# Editing a minibinder against a Pseudomonas DUF4376 protein

The target was a DUF4376 domain-containing protein from an unclassified Pseudomonas.

Target sequence (possibly a single domain): MSKKYAKFSSDGELVHLLIEGVHDIPKSAVELDEVQWQAMLQAPDVIWSRSANGVISKQAVPIDLPQMIANARFKHETGGISVDGIVIDTGRDSQALITGAALSAMLDPNYVCTWKAVSGAVALNANDLIAIASAIRSHVQACFDRELALLAALANGSFTAGMVDEGWPGESYVNH

Starting binder: MIAPEEIGDNIVLVLDNPASRELRKKLAKESGKPLPKVYPIPPSAKVNEELLIKAVKKLKKKR

Predicted structure:
Amino acid sequence: MSKKYAKFSSDGELVHLLIEGVHDIPKSAVELDEVQWQAMLQAPDVIWSRSANGVISKQAVPIDLPQMIANARFKHETGGISVDGIVIDTGRDSQALITGAALSAMLDPNYVCTWKAVSGAVALNANDLIAIASAIRSHVQACFDRELALLAALANGSFTAGMVDEGWPGESYVNH
Amino acid sequence: MIAPEEIGDNIVLVLDNPASRELRKKLAKESGKPLPKVYPIPPSAKVNEELLIKAVKKLKKKR
Repeated sequence: MSKKYAKFSSDGELVHLLIEGVHDIPKSAVELDEVQWQAMLQAPDVIWSRSANGVISKQAVPIDLPQMIANARFKHETGGISVDGIVIDTGRDSQALITGAALSAMLDPNYVCTWKAVSGAVALNANDLIAIASAIRSHVQACFDRELALLAALANGSFTAGMVDEGWPGESYVNH
Repeated sequence: MIAPEEIGDNIVLVLDNPASRELRKKLAKESGKPLPKVYPIPPSAKVNEELLIKAVKKLKKKR
């Protein structure tokens, strides 16, 4: 068996794994016994560290909680809504398109259009377009309000991981 | 800290996860030079050492 090595950063965090006969082994590299080598290969989703005393240990990768909250907000923001039984796409492009249609509807009470909903084409009058635009705006605002509430919970120490799965406006029509 | 020329143009092995990616970004910033090319060991797969060595050697030959 070829000798195995690890290179650690100045802070002791694992940088590279190296194999004798395959790689040039820097002087700072640490030889691994077979048990440690296999342990690292079997646990790739953790942080491996080496202490000043030479003890190799593992710890969980820290979770970026603000990013996790922002991802949840975006998922719910863009996950669609139901308006009078019609499933409306709430992706960022659809949010922009409905704004333009709602403006036309506000300027012309007789405005009508065919709208491509998730469930198919639907004929919408001016009042329908204004109601849909209002519902989308309320939905998006509620998603951002929930995000801000969760960030406040992080800051004051009351946040729990389960909170990310609750308190969002309505149910998304897109199941994951 | 490892300078890129100390490892040469070898393709080095890494355990790939969000923390190790941030570490590699940090090291590149600190060195001001490109870091070695990496072969990420799959996070969820059992690793066969012989296949791993063959893969790295093939990538080195394609230089």

All structures and changes in binding here were predicted, not measured.

## The second helix and the interface edges

The first mutant, with tyrosine in place of Glu49 and leucine in place of Lys57, was predicted to stick far worse than the starting binder. In the binder's second helix, Glu49 had formed a salt bridge with target Lys4, despite lying near the target's like-charged Glu34, while Lys57 had no regular partner. The mutant could not be placed reliably on the target. Losing the charge pair may have mattered, but neither edit was tried alone.

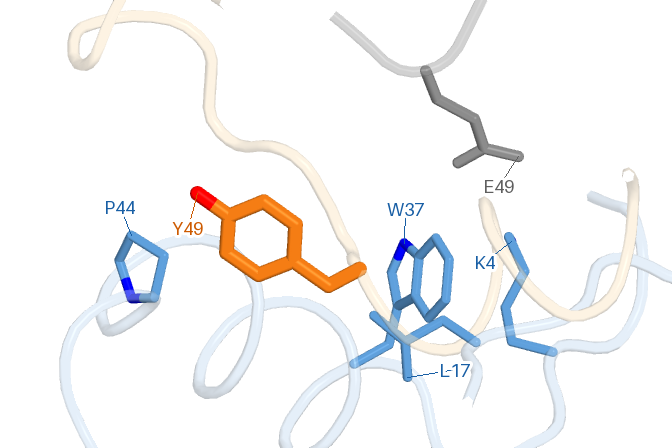
Tyrosine (new, orange) in place of Glu49 (old, gray), overlaid on the earlier pose, with target Lys4, Leu17, Trp37 and Pro44 in blue. Only one of the repeated predictions is pictured each time, with dashes for its possible hydrogen bonds; the text goes by what most predictions agree on, which may be fewer bonds.

With leucine in place of Ile53, affinity was estimated to be lower than that of the best design so far, still the starting binder. Ile53, also in the second helix, had rested against target Ile19 and Val22; with leucine, the binding geometry became uncertain. Both side chains are hydrophobic and equal in size, so I suspect the position of the branch mattered.

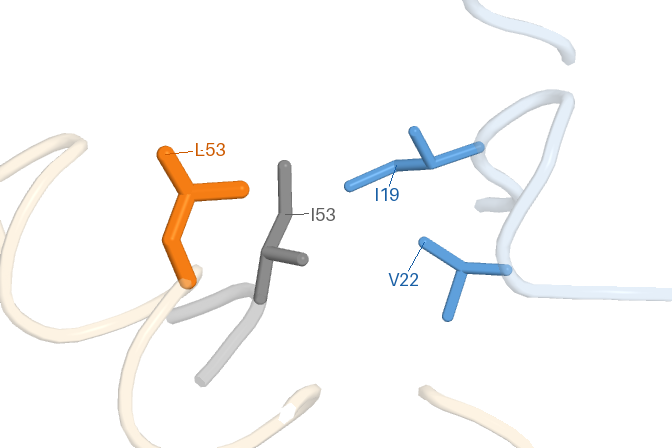
Leucine in place of Ile53, overlaid on the earlier pose beside target Ile19 and Val22.

My read of the prediction for aspartate in place of Ile2 plus isoleucine in place of Pro43: probably a loss in affinity. Neither original residue had touched the target consistently. The new loop residue Ile43 met target Asp45, and binder Glu5 reached target Pro26 and Ser28, while Asp2 in the first strand found no lasting partner. These added contacts did not explain the loss.

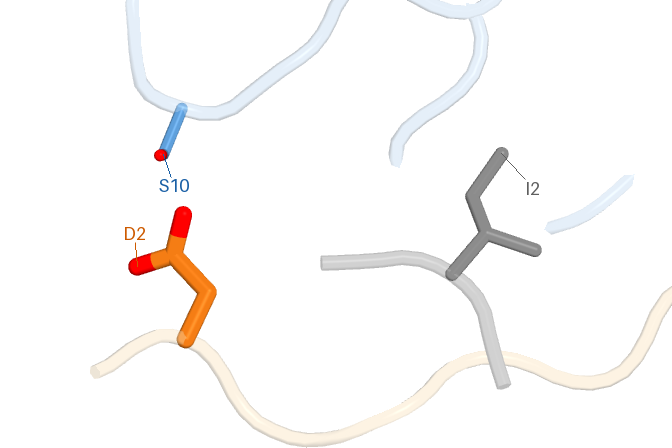
Aspartate in place of Ile2 near target Ser10, with the old binder overlaid on the new pose.

## The second strand, the first helix and the loops

The binder bearing lysine in place of Leu15 was predicted to stick far worse than the best design so far. From the second strand, Leu15 had nestled against target Leu14, Leu17 and Pro44. No dependable complex emerged with lysine, plausibly because this nonpolar patch offered a charged group little compensation for shedding water.

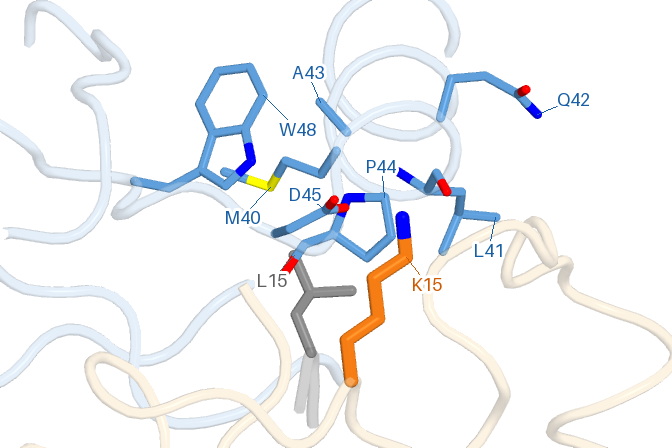
Lysine in place of Leu15, overlaid on the earlier pose near target Met40 through Asp45 and Trp48.

For tyrosine in place of Leu23, estimated affinity was far below that of the best design so far. Leu23, in the first helix, had lain against target Glu13 and Val15. The mutant had no well-defined bound position, and my guess is that the larger, rigid ring fitted poorly between helix and target.

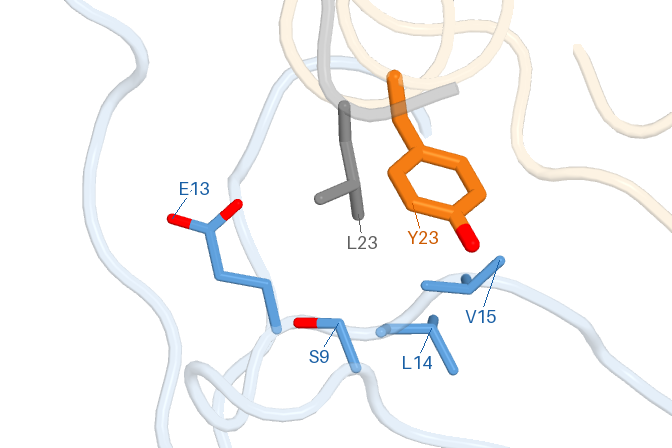
Tyrosine in place of Leu23, with target Ser9, Glu13, Leu14 and Val15.

My read on glutamate in place of Pro36: probably a large loss in affinity, going by the prediction. This binder loop residue had made no persistent target contact, yet the mutant's placement became unreliable. Proline restricts the backbone, so it may have helped hold the binder in shape.

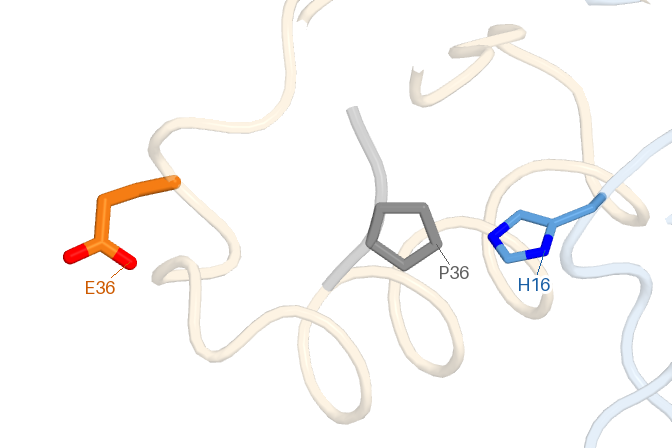
Glutamate in place of Pro36, overlaid on the earlier pose near target His16.

The binder with histidine in place of Pro36 was also modelled as sticking far worse than the best design so far. Again there was no convincing complex and no lost Pro36 contact to blame. That such different replacements fared alike suggested the problem was removing proline.

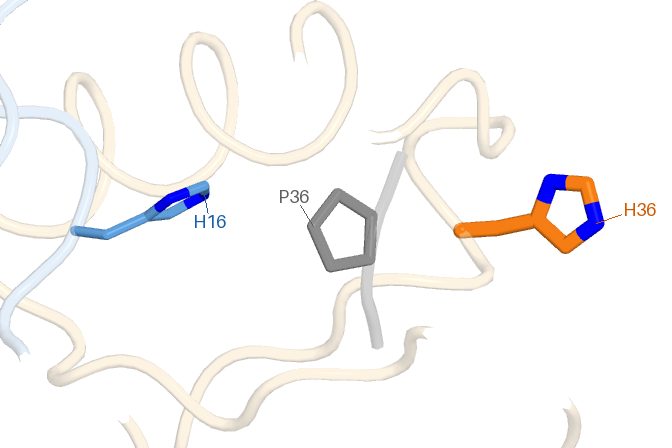
Histidine in place of Pro36, overlaid on the earlier pose near target His16.

With arginine in place of Leu15 and lysine in place of Pro34, affinity was estimated to be far lower than for the best design so far. Pro34, in a loop, had no regular target partner, and the mutant's position was unresolved. Arginine probably suited Leu15's nonpolar patch no better than lysine had, though the loop edit could have contributed.

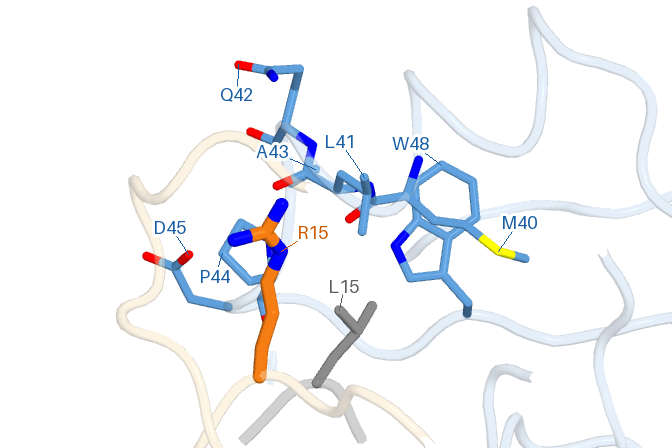
Arginine in place of Leu15, overlaid on the earlier pose near target Met40 through Asp45 and Trp48.

I read the prediction for methionine in place of Lys26 plus glutamate in place of Lys46 as a probable large loss in affinity. Lys26 in the first helix had formed a salt bridge with target Asp11, whereas the binder's loop residue Lys46 only grazed target Gln42. The mutant had no trustworthy placement. Neutral methionine cannot keep that bridge, but its effect could not be separated from the charge reversal.

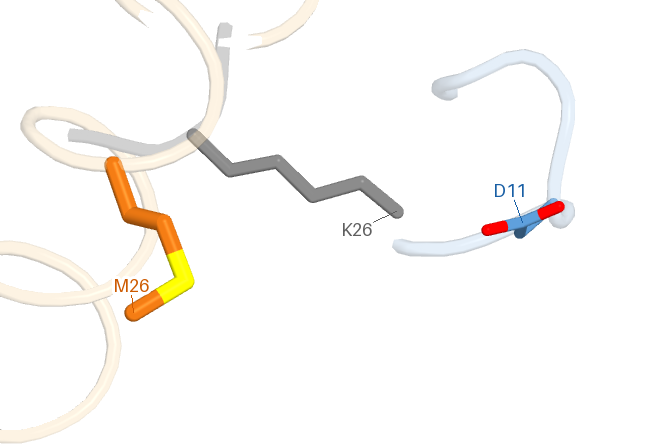
Methionine in place of Lys26, overlaid on the earlier pose beside target Asp11.

The binder bearing proline in place of Asp16 was predicted to hold on far worse than the best design so far. Asp16 had no stable target contact, but sat between binder Leu15 and Asn17, the latter hydrogen-bonded to the backbone of target Pro44 and Val46. Proline left the complex ill-defined. Its ring and missing amide hydrogen may have distorted the end of the second strand and displaced those neighbours.

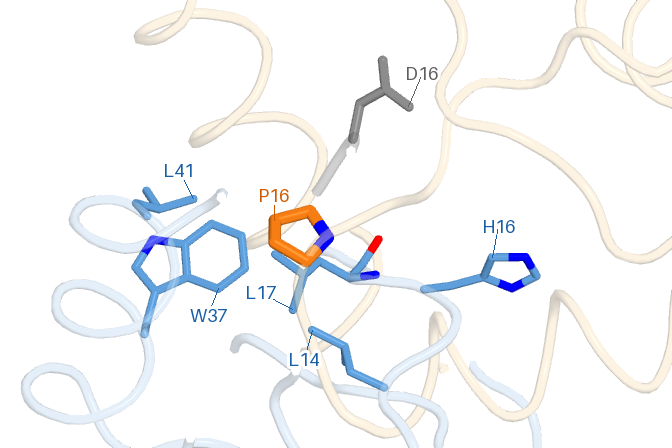
Proline in place of Asp16, overlaid on the earlier pose with target Leu14, His16, Leu17, Trp37 and Leu41.

For glutamine in place of Leu13, computed affinity was far lower than that of the best design so far. Leu13, in the second strand, had made a backbone-to-backbone hydrogen bond with target Leu17 and fitted against target Leu17, Ile19 and His23. No clear binding mode remained. Glutamine can make the same backbone bond, so its polar side chain was the likelier problem.

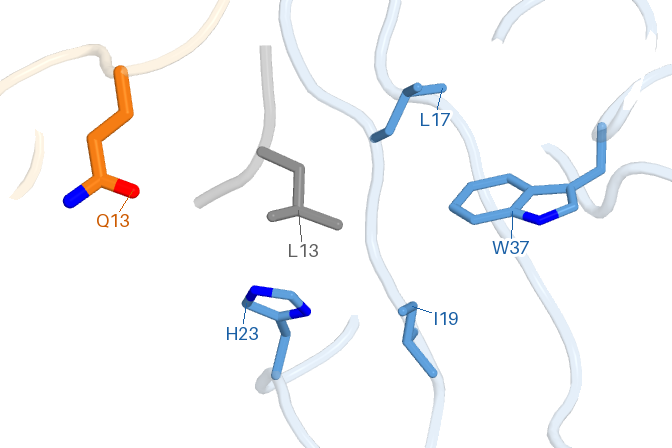
Glutamine in place of Leu13, overlaid on the earlier pose with target Leu17, Ile19, His23 and Trp37.

My read on tyrosine in place of Asp16 plus valine in place of Ser44: probably a large loss in modelled affinity. Neither the strand residue nor the loop residue had engaged the target consistently, and the mutant could not be positioned with confidence. The contacts offered no explanation.

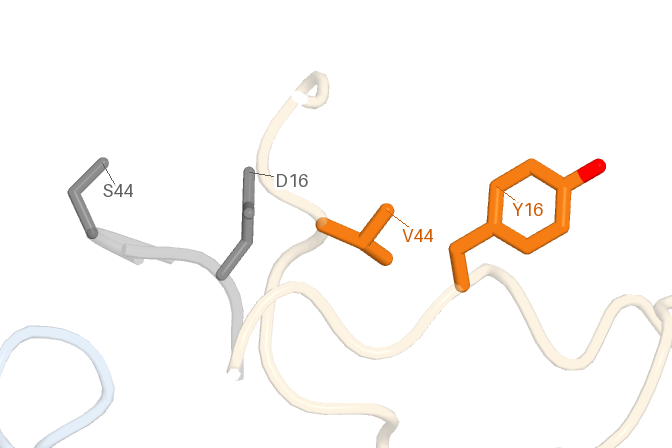
Valine in place of Ser44 and tyrosine in place of Asp16, overlaid on the earlier pose, with no target residue near enough to draw.

The binder with serine in place of Leu13 was expected to stick far worse than the best design so far. Its bound arrangement was uncertain. Small, polar serine presumably could not cover target Leu17 and Ile19, which, together with the glutamine mutant, argued for hydrophobic bulk here.

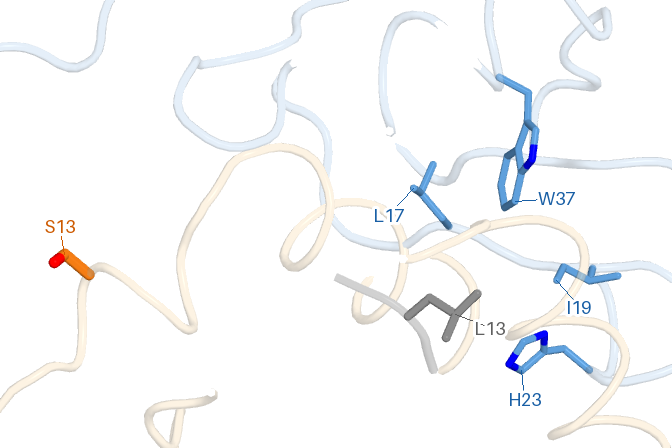
Serine in place of Leu13, overlaid on the earlier pose with target Leu17, Ile19, His23 and Trp37.

With aspartate in place of Leu15, estimated affinity fell far below that of the best design so far. No credible fit to the target emerged. Both signs of charge had now fared badly here, consistent with a need for a nonpolar partner for target Leu14, Leu17 and Pro44.

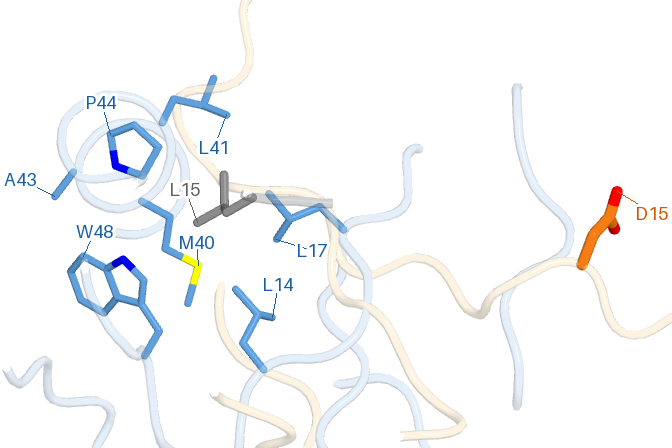
Aspartate in place of Leu15, overlaid on the earlier pose with target residues including Leu14, Leu17, Pro44 and Trp48.

I took the prediction for tyrosine in place of both Asn10 and Leu23 as a probable large loss in affinity. Asn10, in the second strand, had only brushed target His23 and Asp24, and the mutant's placement was doubtful. The Leu23 edit had been very costly alone, so all I could conclude was that the added tyrosine did not rescue it.

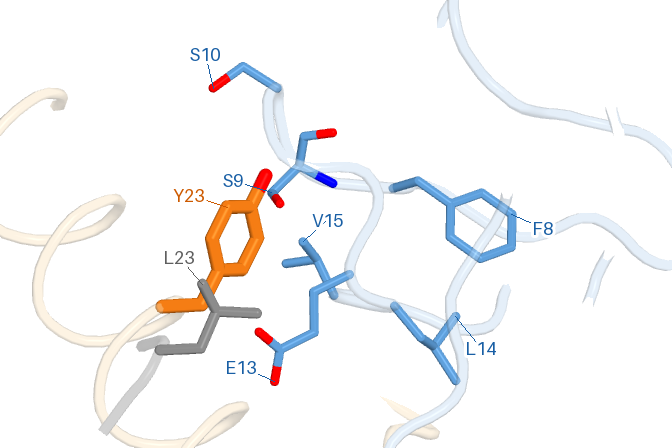
Tyrosine in place of Leu23, overlaid on the earlier pose with target Phe8 through Ser10 and Glu13 through Val15.

The binder bearing alanine in place of Leu15 and tyrosine in place of Leu23 was predicted to stick far worse than the best design so far. It gave no reliable complex. Alanine would probably leave Leu15's patch underfilled, but with Tyr23 present its own cost was unknown. None of the edits up to here was carried forward.

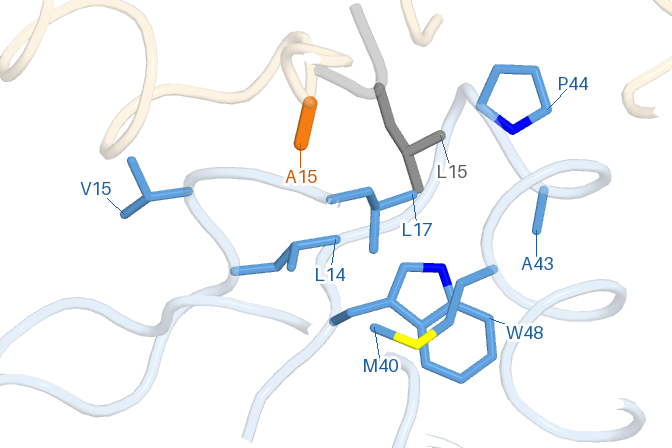
Alanine in place of Leu15, with target residues including Leu14, Leu17, Pro44 and Trp48.

## The strands near target His16 and Leu17

With leucine in place of Pro4, affinity was estimated to be higher than that of the best design so far, and the edit was kept. Neither residue at this first-strand position made lasting contact with the target. Elsewhere, binder Glu5 gained a hydrogen bond to target His16, and binder Leu13 exchanged target His23 for Trp37. Binder Glu49 no longer sat near target Glu34, and binder Ile53 lost touch with target Ile19. The benefit looked indirect: removing proline may have let the strand settle differently.

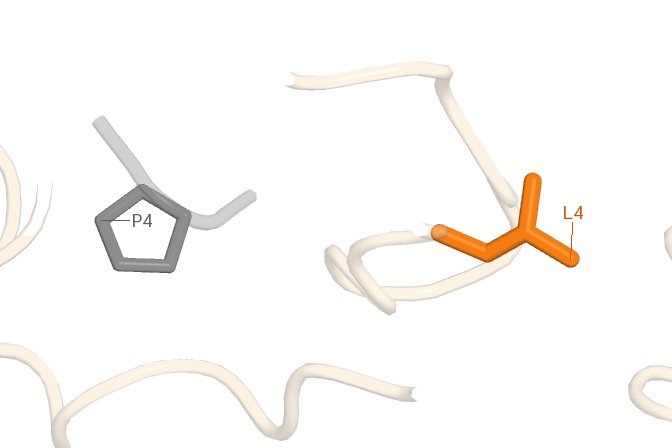
Leucine in place of Pro4, with the old binder overlaid on the new pose and no target residue near enough to draw.

My read on valine in place of Ile7 plus glutamate in place of Lys62: probably a gain in predicted affinity over the Leu4 design. Both edits joined the best design so far. In the first strand, Ile7 had leaned on target His16, which the shorter valine only skimmed. Position 62, in the second helix, had no regular target contact before or after. The contacts did not explain the gain, and neither edit could be credited alone.

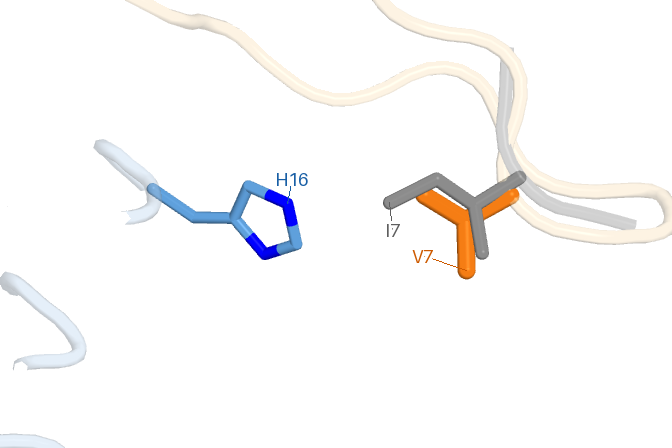
Valine in place of Ile7, beside target His16.

Given glutamine in place of Leu13, this updated binder was predicted to stick worse than the best design so far. Gln13 kept the backbone hydrogen bond and packing with target Leu17, but lost target Ile19 and His23, both of which Leu13 touched in the parent design. Binder Ile2 picked up target Pro44. The drop was milder than in the starting binder, but it suggested that backbone pairing could not substitute for leucine's wider packing.

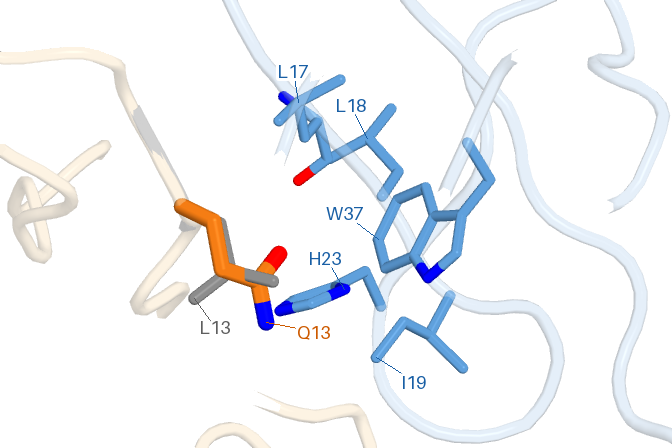
Glutamine in place of Leu13, with target Leu17, Leu18, Ile19, His23 and Trp37.

## The whole interface

The overall best design carried leucine in place of Pro4, valine in place of Ile7 and glutamate in place of Lys62. It was predicted to bind far better than the starting binder, with a confidently modelled interface.

Final binder: MIALEEVGDNIVLVLDNPASRELRKKLAKESGKPLPKVYPIPPSAKVNEELLIKAVKKLKKER

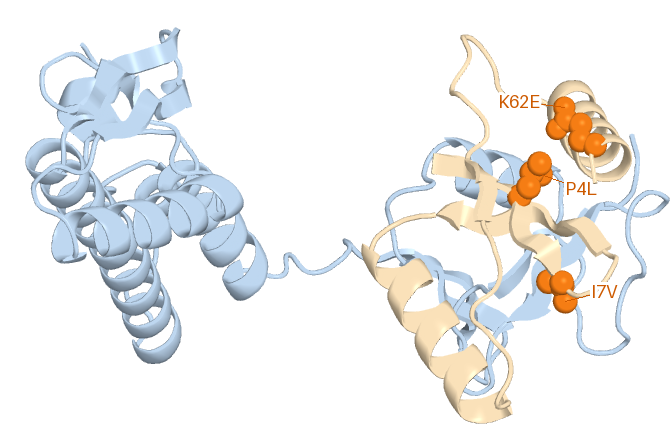
The final complex, with the target pale blue, the binder pale orange and the side chains that differ from the start as orange spheres.

The predictions favored a binder strand paired with the backbone of target Leu17 and presenting hydrophobic side chains: Leu13 against target Leu17, Ile19 and His23, and Leu15 against target Leu14, Leu17 and Pro44. In the binder's helices, they preferred leucine to tyrosine at 23, beside target Glu13, and isoleucine to leucine at 53, beside target Val22.

Around that core, the favored design kept a positive Lys26 for target Asp11 and a negative Glu49 for target Lys4, although each was only changed alongside another edit. Binder Asn17 hydrogen-bonded to the target backbone and binder Glu5 to target His16; neither position was edited.

The predictions argued against polar residues at binder position 13, charge at 15, proline at 16 and replacing Pro36. The modelled gains came from edits at the margins of the interface or away from it, with the hydrophobic core residues left in place.